# Changing a minibinder against a DUF2541 family protein

The target is a DUF2541 family protein from Xanthomonadales.

Target sequence: MNLKLSSLLATAVFAGALMVPSTSHADAERLLGSTRLAKVENDTDVIRFGKCRRGINAVQLRIERGQVEVEKLWVRYARGGVEYLPVADHIREGSHSRWIDLRGGERCVKAIGIIGDTELSLDQARVEVWGR

Starting minibinder: RKLKYAQLMMLSLNDDKIEDEVFAIIKKGLKKADELSFEELVNEIISEVVKEHGATIISPKRDEDDDEVETEVTFELKNGVRLSINFSDEKVQ

A model of the two together, with the target as the first chain:
């Protein structure tokens, strides 16, 4: 091995992001759904996934239109019921929540409820739910 | 029973124009929620989406161990856009 190996190692270190992608996207994010709600009456805002979203360790809300004030989330799983997550966050247009860990990891998410002052934004809001 | 809310979910690459047009169909339909039964209104909304966007209905199977009854219709539009509408007559638990 000669000095060109250090050049290859430097390339492999920055292209080593390339060698590291063999870790199969350990932080891979995926869009679970981009949603809008129409309601007859103002009540709880719920995002339902018809087919549960498998293998989810954490969720993040991204607000593409409008804004959302979140006091709490709840997450309903295909198995294991509902988990309540205290999230005091004001998410402006074009911004996102932190990643919120789900208990137990690798969950199959059936629904997410948003508790807070979301009435002002949800008729005009687009809420993306991301998972990892 | 009466339709209380509908959720539009884009399942593929977003098309803001299509999203807005489908959402407008949903909102227009919900204005009739006091006049029509749940089934009548759901069918009217579905029919209009099919008519206006040339949609093909793809209905996913429900998980039988879910204790909540949902009505979900999944559409594929002729340009490959996929979306679903989830209709409910109940507040979430």

Every structure and binding outcome here is a computed prediction, not a measurement.

## Leu13→Lys + Asp16→Glu

Binder Leu13 lies in a loop with no lasting hold on the target. Asp16, in the binder's first helix, forms a salt bridge with target Arg126.

This mutant is predicted to associate more readily than the starting binder, and it becomes the working design. Lys13 stays uninvolved, while Glu16 bridges to both target Arg65 and Arg126. Glutamate's extra methylene plausibly helps it reach both arginines, though neither change is tested alone.

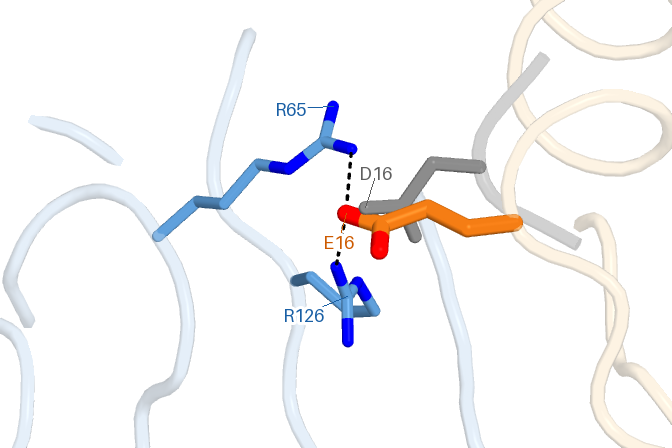
Asp16→Glu beside target Arg65 and Arg126, with the old side chain gray, the new one orange and target residues blue. Throughout, dashed lines are the polar contacts of just the one model drawn; the text follows the consensus of the predictions, so the two can differ.

## Gln7→Asn + Glu90→Ile + Gln93→Asn

Gln7, in the binder's first strand, rests against target Thr35, Leu37, Ile47 and Arg48 and hydrogen-bonds to the Arg48 backbone. Binder Glu90, in the fifth strand, grazes target Thr44, and the terminal Gln93 grazes target Trp74.

The prediction is a large regression from the working design, which stands. No reliable bound arrangement emerges. Shortening the well-connected Gln7 is a reasonable suspect, but the other changes may contribute.

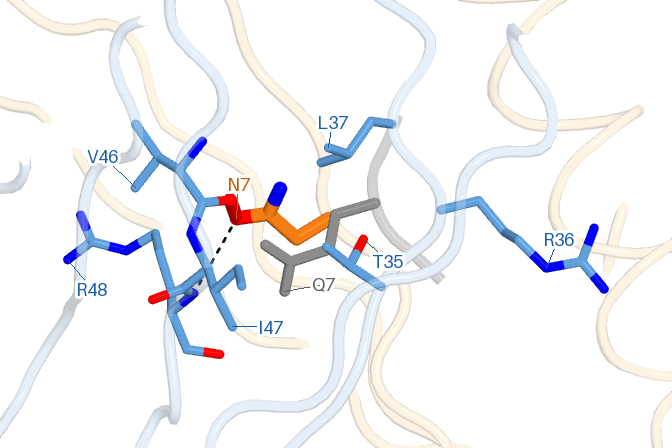
Gln7→Asn among target Thr35, Leu37, Ile47 and Arg48.

## Gln7→Asn + Phe23→Trp

The same shortening of binder Gln7, beside target Arg48, now accompanies a change in the first helix, where Phe23 lies across target Arg36, Leu37 and Ala38.

If the binder takes on these changes, its engagement is expected to be impaired, so neither is kept. Asn7 retains only the hydrogen bond, and Trp23 merely brushes target Arg36. The binder shifts, and its Lys4 loses a backbone bond to target Val40. A shorter amide and a bulkier ring may both fit this surface less well.

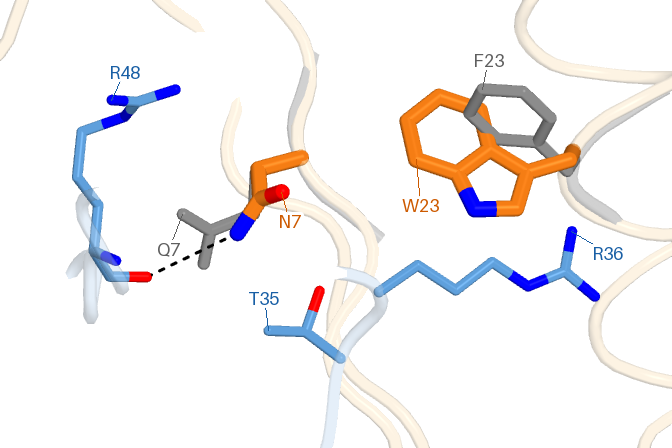
Gln7→Asn + Phe23→Trp near target Thr35, Arg36 and Arg48, with the old binder superimposed on the new pose.

## Met9→Gln + Asp63→Glu

Binder Met9, in the first strand, nestles against target Gly33, Thr35 and Phe49. Asp63, in the binder's third strand, pairs with target Lys110.

The mutant is predicted to associate far less readily than the working design and is dropped. Its placement is too uncertain to read contacts from. A polar amide may be a poor substitute for methionine beside an aromatic ring, although that change is not isolated.

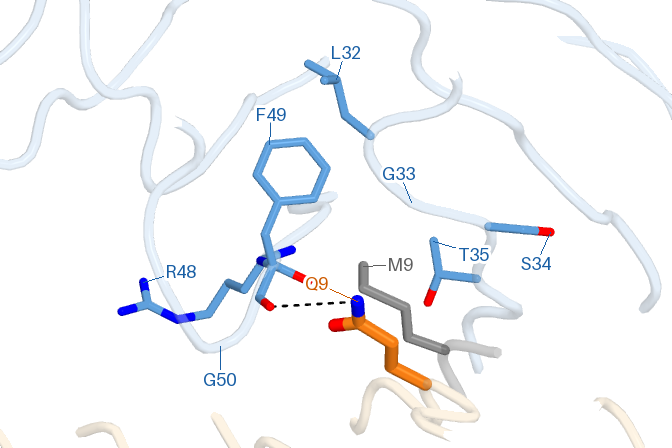
Met9→Gln beside target Gly33, Thr35 and Phe49.

## Asp66→Ser + Glu70→Arg

Both binder acids form salt bridges: loop residue Asp66 with target Lys110, and fourth-strand Glu70 with target Arg48, against which it also leans.

The computed result is a regression, leaving the working design as it is. Ser66 has no regular partner, and Arg70 puts a positive charge near target Arg48. Binder Glu19 also loses its bridge to target Arg36. Trading attraction for repulsion on a basic surface probably explains the decline.

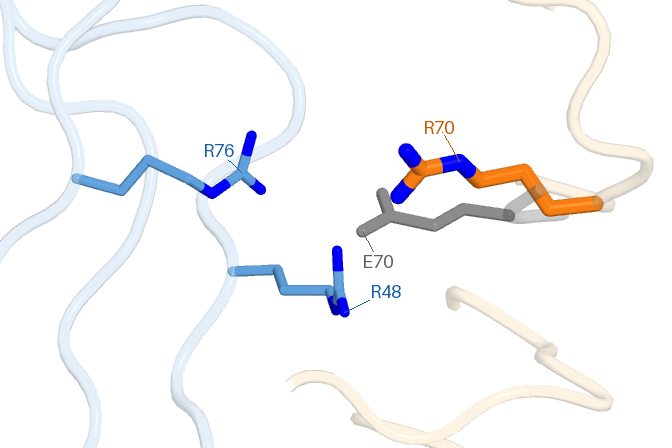
Glu70→Arg near target Arg48 and Arg76.

## Glu68→Phe + Val92→Ile

Glu68, in the binder's fourth strand, pairs with target Arg76. Val92, in the binder's tail, sits against target Thr44, Val46 and Trp74.

With these changes, engagement is predicted to be severely impaired, and both are discarded. No dependable complex is modelled. Phenylalanine cannot replace a salt bridge, and isoleucine may be too bulky for the tail, but both explanations are conjecture.

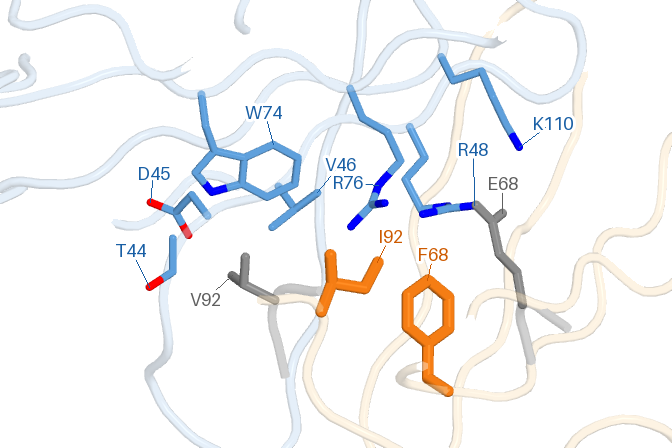
Glu68→Phe + Val92→Ile with target Thr44, Val46, Trp74 and Arg76.

## Gln7→Asn + Thr56→Glu + Lys91→Glu

Binder Gln7 spans the target strands carrying Thr35 and Arg48. The binder's second-strand Thr56 has no consistent partner, and its tail residue Lys91 skims target Thr44.

This mutant is expected to associate less readily than the working design and is set aside. Asn7 makes only glancing contact with target Thr35 and Arg48, and neither new glutamate engages. Binder Lys4 again loses its backbone bond to target Val40, suggesting that a shorter residue at position 7 may alter how the strand sits.

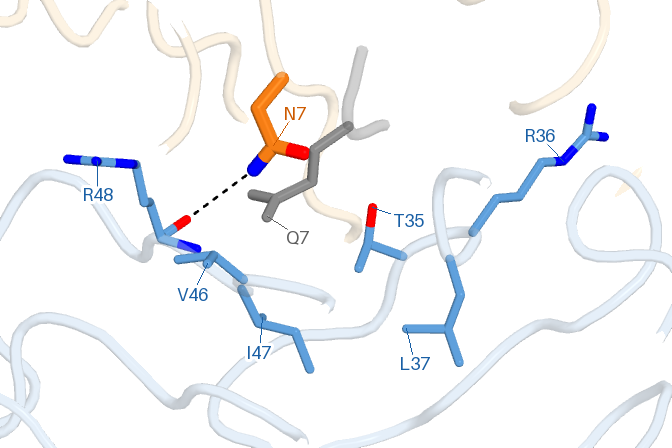
Gln7→Asn with target Thr35, Arg36, Ile47 and Arg48.

## Leu8→Tyr + Leu11→Ala + Glu19→Pro

Binder Leu8, in the first strand, pairs backbone to backbone with target Arg36, and loop residue Leu11 brushes target Arg53. The binder's helical Glu19 bridges to target Arg36 and Arg126.

The prediction is a steep regression, so nothing carries forward. The mutant cannot be placed with confidence. Proline removes a charge and tends to disrupt helices, making it a plausible cause, though the other changes cannot be cleared.

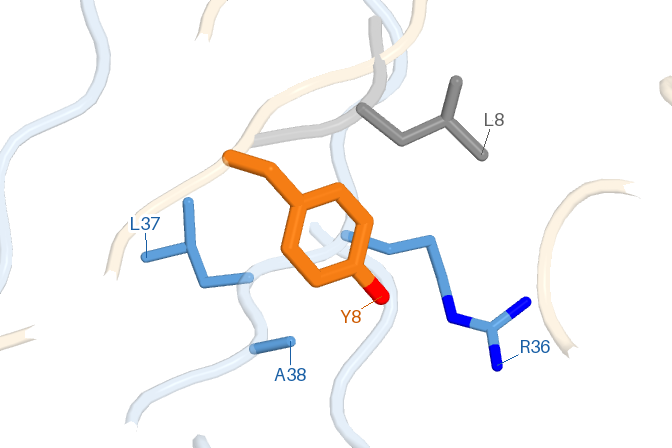
Leu8→Tyr near target Arg36, Leu37 and Ala38, with the mutant superimposed on the earlier design's pose.

## Ala6→Val + Leu11→Trp + Asp63→Glu

Binder Ala6, in the first strand, shares backbone hydrogen bonding with target Ala38. Binder Leu11 lightly meets target Arg53, and binder Asp63 pairs with target Lys110.

If the binder adopts this set, its engagement is expected to be enhanced, and all three changes enter the working design. Val6 keeps the backbone pairing, Trp11 skims target Leu31, Leu32, Gly33 and Arg53, and Glu63 has no stable partner here. Binder Leu3 now meets target Val40, and binder Lys4 gains a backbone bond to target Glu41, while binder Gln7 and Glu16 lose some contacts.

Valine favors strand geometry and may help extend the pairing, but the credit belongs to the set. Asp63→Glu is tolerable in this company, which points suspicion toward Met9→Gln in the earlier mutant.

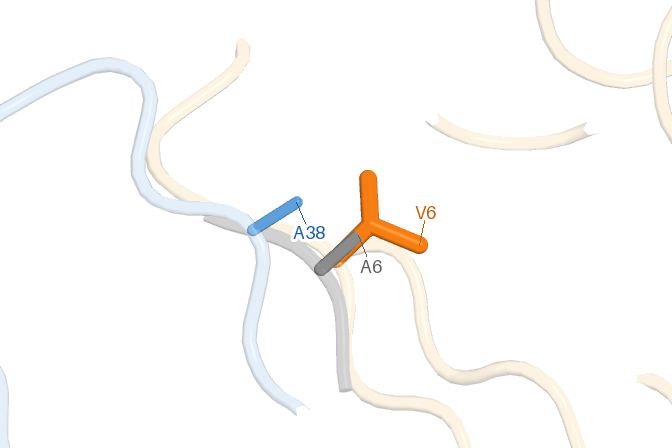
Ala6→Val beside target Ala38.

## Glu19→Tyr + Phe23→Glu

On the binder's first helix, Glu19 hydrogen-bonds to target Ser34, lies against target Arg36 and bridges to target Arg126. Binder Phe23 covers target Arg36, Leu37 and Ala38.

The mutant is modelled to associate less readily than the working design, which is retained. Tyr19 hydrogen-bonds to target Thr35 and the Arg36 backbone, and Glu23 forms a salt bridge with that arginine. However, the binder moves, and its Lys4 loses backbone pairing with target Val40 and Glu41. The new polar contacts apparently do not repay what is lost.

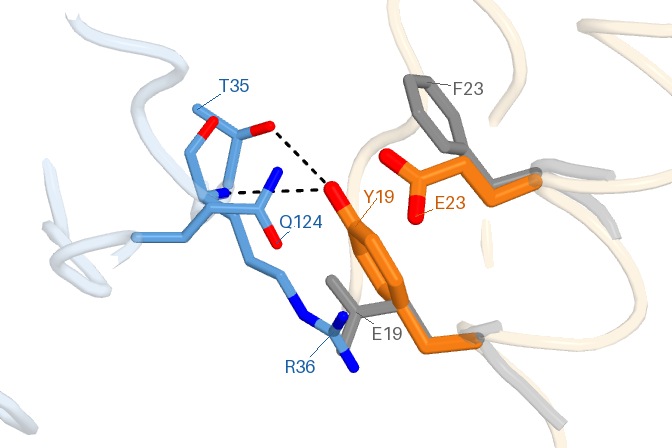
Glu19→Tyr + Phe23→Glu near target Thr35, Arg36 and Gln124, with the old binder overlaid on the new pose.

## Ala33→Ser + Ser37→Gly

Binder Ala33 lies in the first helix and binder Ser37 in the following loop. Neither maintains contact with the target.

The computed result is an improvement, and both changes join the working design. The new residues also lie away from the interface. Elsewhere, binder Lys4 gains contact with target Asn42 and binder Asp65 bridges to target Arg48, while some other contacts lapse. An indirect effect on the binder's shape is possible, but the contacts offer no clear explanation.

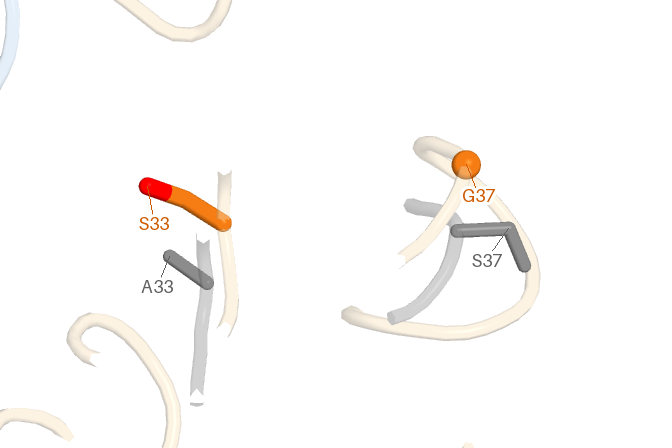
Ala33→Ser + Ser37→Gly, with no target residue near enough to draw.

## Gln7→Asn + Ser59→Glu

Binder Gln7 now rests on target Ile47 and Arg48, still bonding to the latter's backbone. Ser59, in a binder loop, has no regular partner.

With this pair, engagement is predicted to be greatly impaired, so it is not adopted. Asn7 keeps the backbone bond and adds a hydrogen bond to target Thr35, but no longer lies against target Ile47 and Arg48. Glu59 stays free, and binder Lys2 and Leu3 release target Glu41 and Val40. Snug packing along the strand may matter more than an added hydrogen bond.

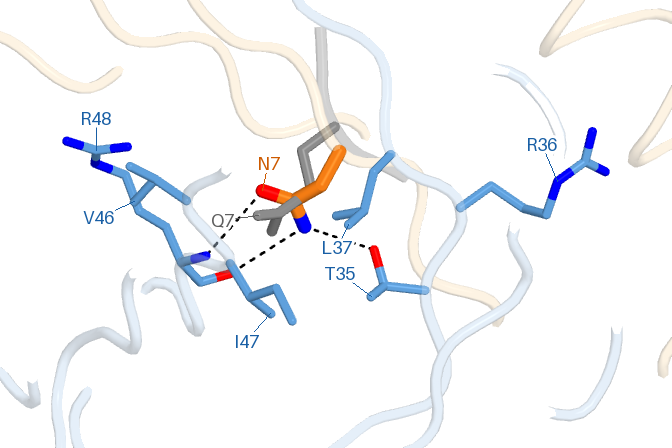
Gln7→Asn amid target Thr35, Val46, Ile47 and Arg48.

## Gln7→Asn + Pro60→Tyr

The change at binder Gln7, which contacts target Ile47 and Arg48, comes here with one at Pro60, a binder loop residue without persistent target contacts.

This mutant is predicted to associate much less readily, and the working design stays. Asn7 hydrogen-bonds to target Thr35 and the Arg48 backbone and leans on target Leu37, while Tyr60 finds no partner. Binder Lys61 approaches the like-charged target Lys51, and binder Asp65 loses its bridge to target Arg48. Removing proline may reshape the loop, adding to any cost of Asn7.

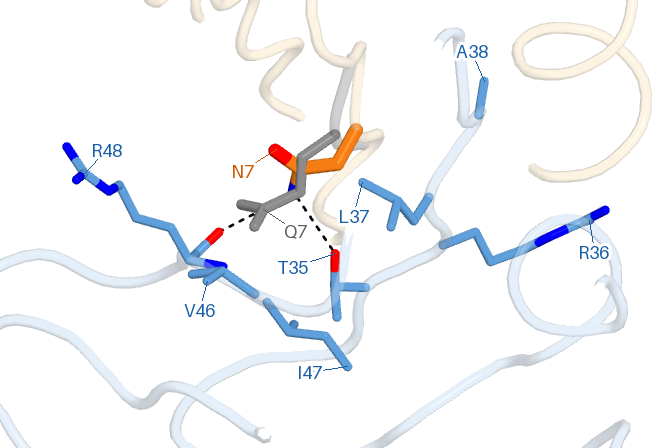
Gln7→Asn beside target Thr35, Leu37, Ala38 and Arg48.

## Trp11→Leu + Val92→Ile + Gln93→Asn

Binder Trp11 grazes target Leu31, Leu32 and Arg53. The binder's tail residues Val92 and Gln93 now have no lasting contacts.

The prediction is a large regression, and the changes are dropped. Leu11 and Asn93 do not engage, Ile92 just reaches target Thr44, and binder Lys2 loses its bridge to target Glu41. Tryptophan's broad ring may contribute more than its light contacts suggest, though the tail changes could also be responsible.

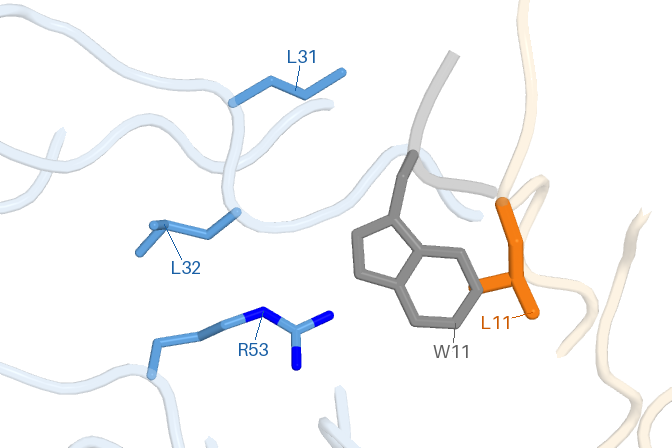
Trp11→Leu near target Leu31, Leu32 and Arg53.

## Leu3→Asn + Tyr5→Ala

Binder Leu3, just before the first strand, rests on target Val40. Within that strand, Tyr5 lies against target Leu37 and hydrogen-bonds to target Arg48.

If the binder takes on both, its engagement is expected to be sharply impaired, so neither is kept. Asn3 only brushes target Glu41, Ala5 meets target Lys39 instead, and binder Lys4 loses its backbone bond to target Glu41. Removing so much nonpolar surface probably loosens this end of the strand.

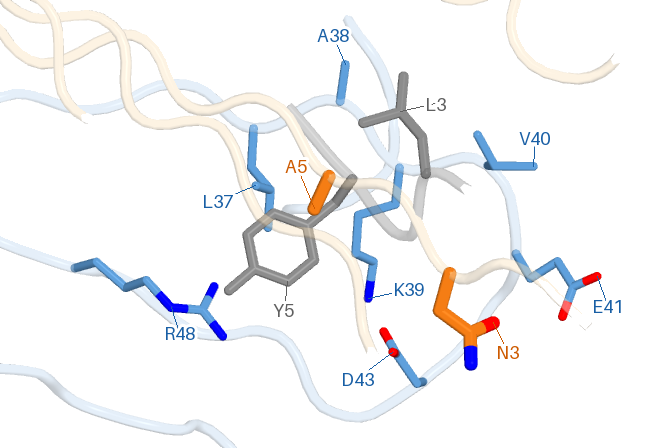
Leu3→Asn + Tyr5→Ala with target Leu37, Lys39, Val40, Glu41 and Arg48.

## Pro60→Tyr + Val92→Ile

Neither of these binder loop residues holds on to the target in the working design.

The mutant is computed to associate far less readily and is set aside. Tyr60 remains unengaged, while Ile92 settles against target Val46, Arg48, Trp74 and Arg76. Meanwhile, binder Lys2 and Leu3 lose target Glu41 and Val40. The tail's new contacts may come at the expense of the binder's N-terminal end, or losing proline may be costly in itself.

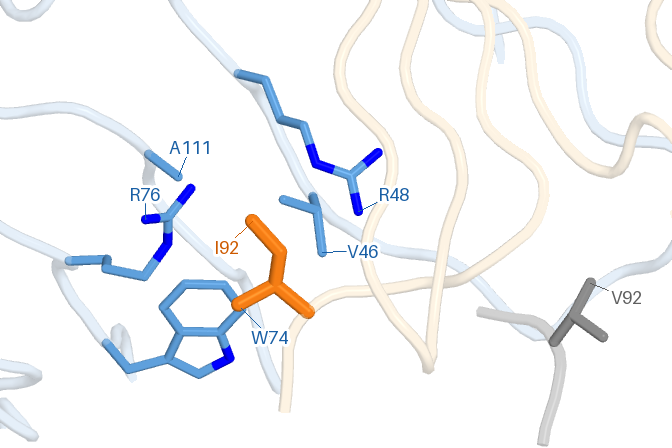
Val92→Ile among target Val46, Arg48, Trp74 and Arg76, with the old binder overlaid on the new pose.

## Lys4→His + Lys13→Tyr + Glu19→Thr

Binder Lys4 pairs through its backbone with target Val40 and Glu41 and touches target Asn42. Binder Lys13 is free in its loop, while the helical Glu19 engages target Ser34, Arg36 and Arg126.

The predicted result is a major regression, and the working design is unchanged. There is no trustworthy bound structure to inspect. Threonine lacks glutamate's charge and reach, which could matter beside arginines, but its effect cannot be separated from the others.

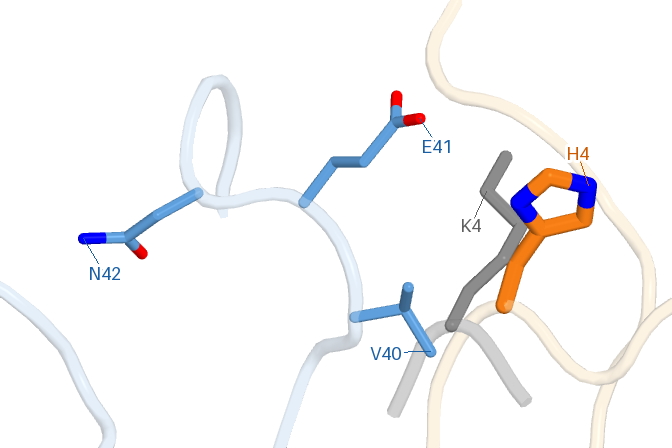
Lys4→His beside target Val40, Glu41 and Asn42.

## The resulting design

The best design overall carries Ala6→Val + Leu11→Trp + Leu13→Lys + Asp16→Glu + Ala33→Ser + Ser37→Gly + Asp63→Glu. It is predicted to bind far better than the starting minibinder, with a confidently modelled interface.

Final sequence: RKLKYVQLMMWSKNDEKIEDEVFAIIKKGLKKSDELGFEELVNEIISEVVKEHGATIISPKREEDDDEVETEVTFELKNGVRLSINFSDEKVQ

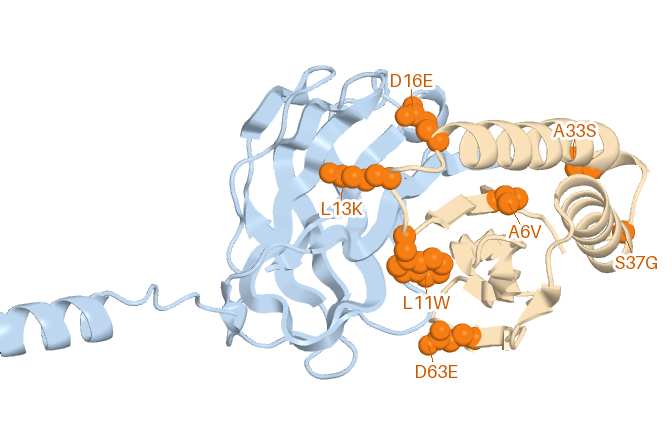
The whole final complex, with the target pale blue, the binder pale orange and side chains that differ from the start as orange spheres.

## What this target wants from a binder

The predictions favor a binder strand that extends the target's sheet, with positions 4, 6, 8 and 10 pairing through their backbones along target Ser34 to Glu41. Because every mutant combines changes, individual side-chain preferences are inferences. The favored binder has nonpolar Leu3 and Met9, aromatic Tyr5, strand-forming Val6, the longer amide of Gln7 and a large ring at Trp11.

Around that strand, the predictions favor acids facing the target's basic residues. Binder Glu16, Glu19 and Asp20 meet the cluster of target Arg36, Arg65 and Arg126, with binder Phe23 supplying an aromatic face alongside. Binder Glu63, Asp65, Glu68 and Glu70 meet the patch of target Arg48, Arg76 and Lys110.

The predictions argue against a positive charge facing target Arg48, stripping nonpolar surface from the binder's first strand, and replacing binder Glu19 or Phe23. Every mutant containing Gln7→Asn, Pro60→Tyr or Val92→Ile also fares worse. New local contacts appear worthwhile only when the binder's first strand and the residues leading into it stay seated.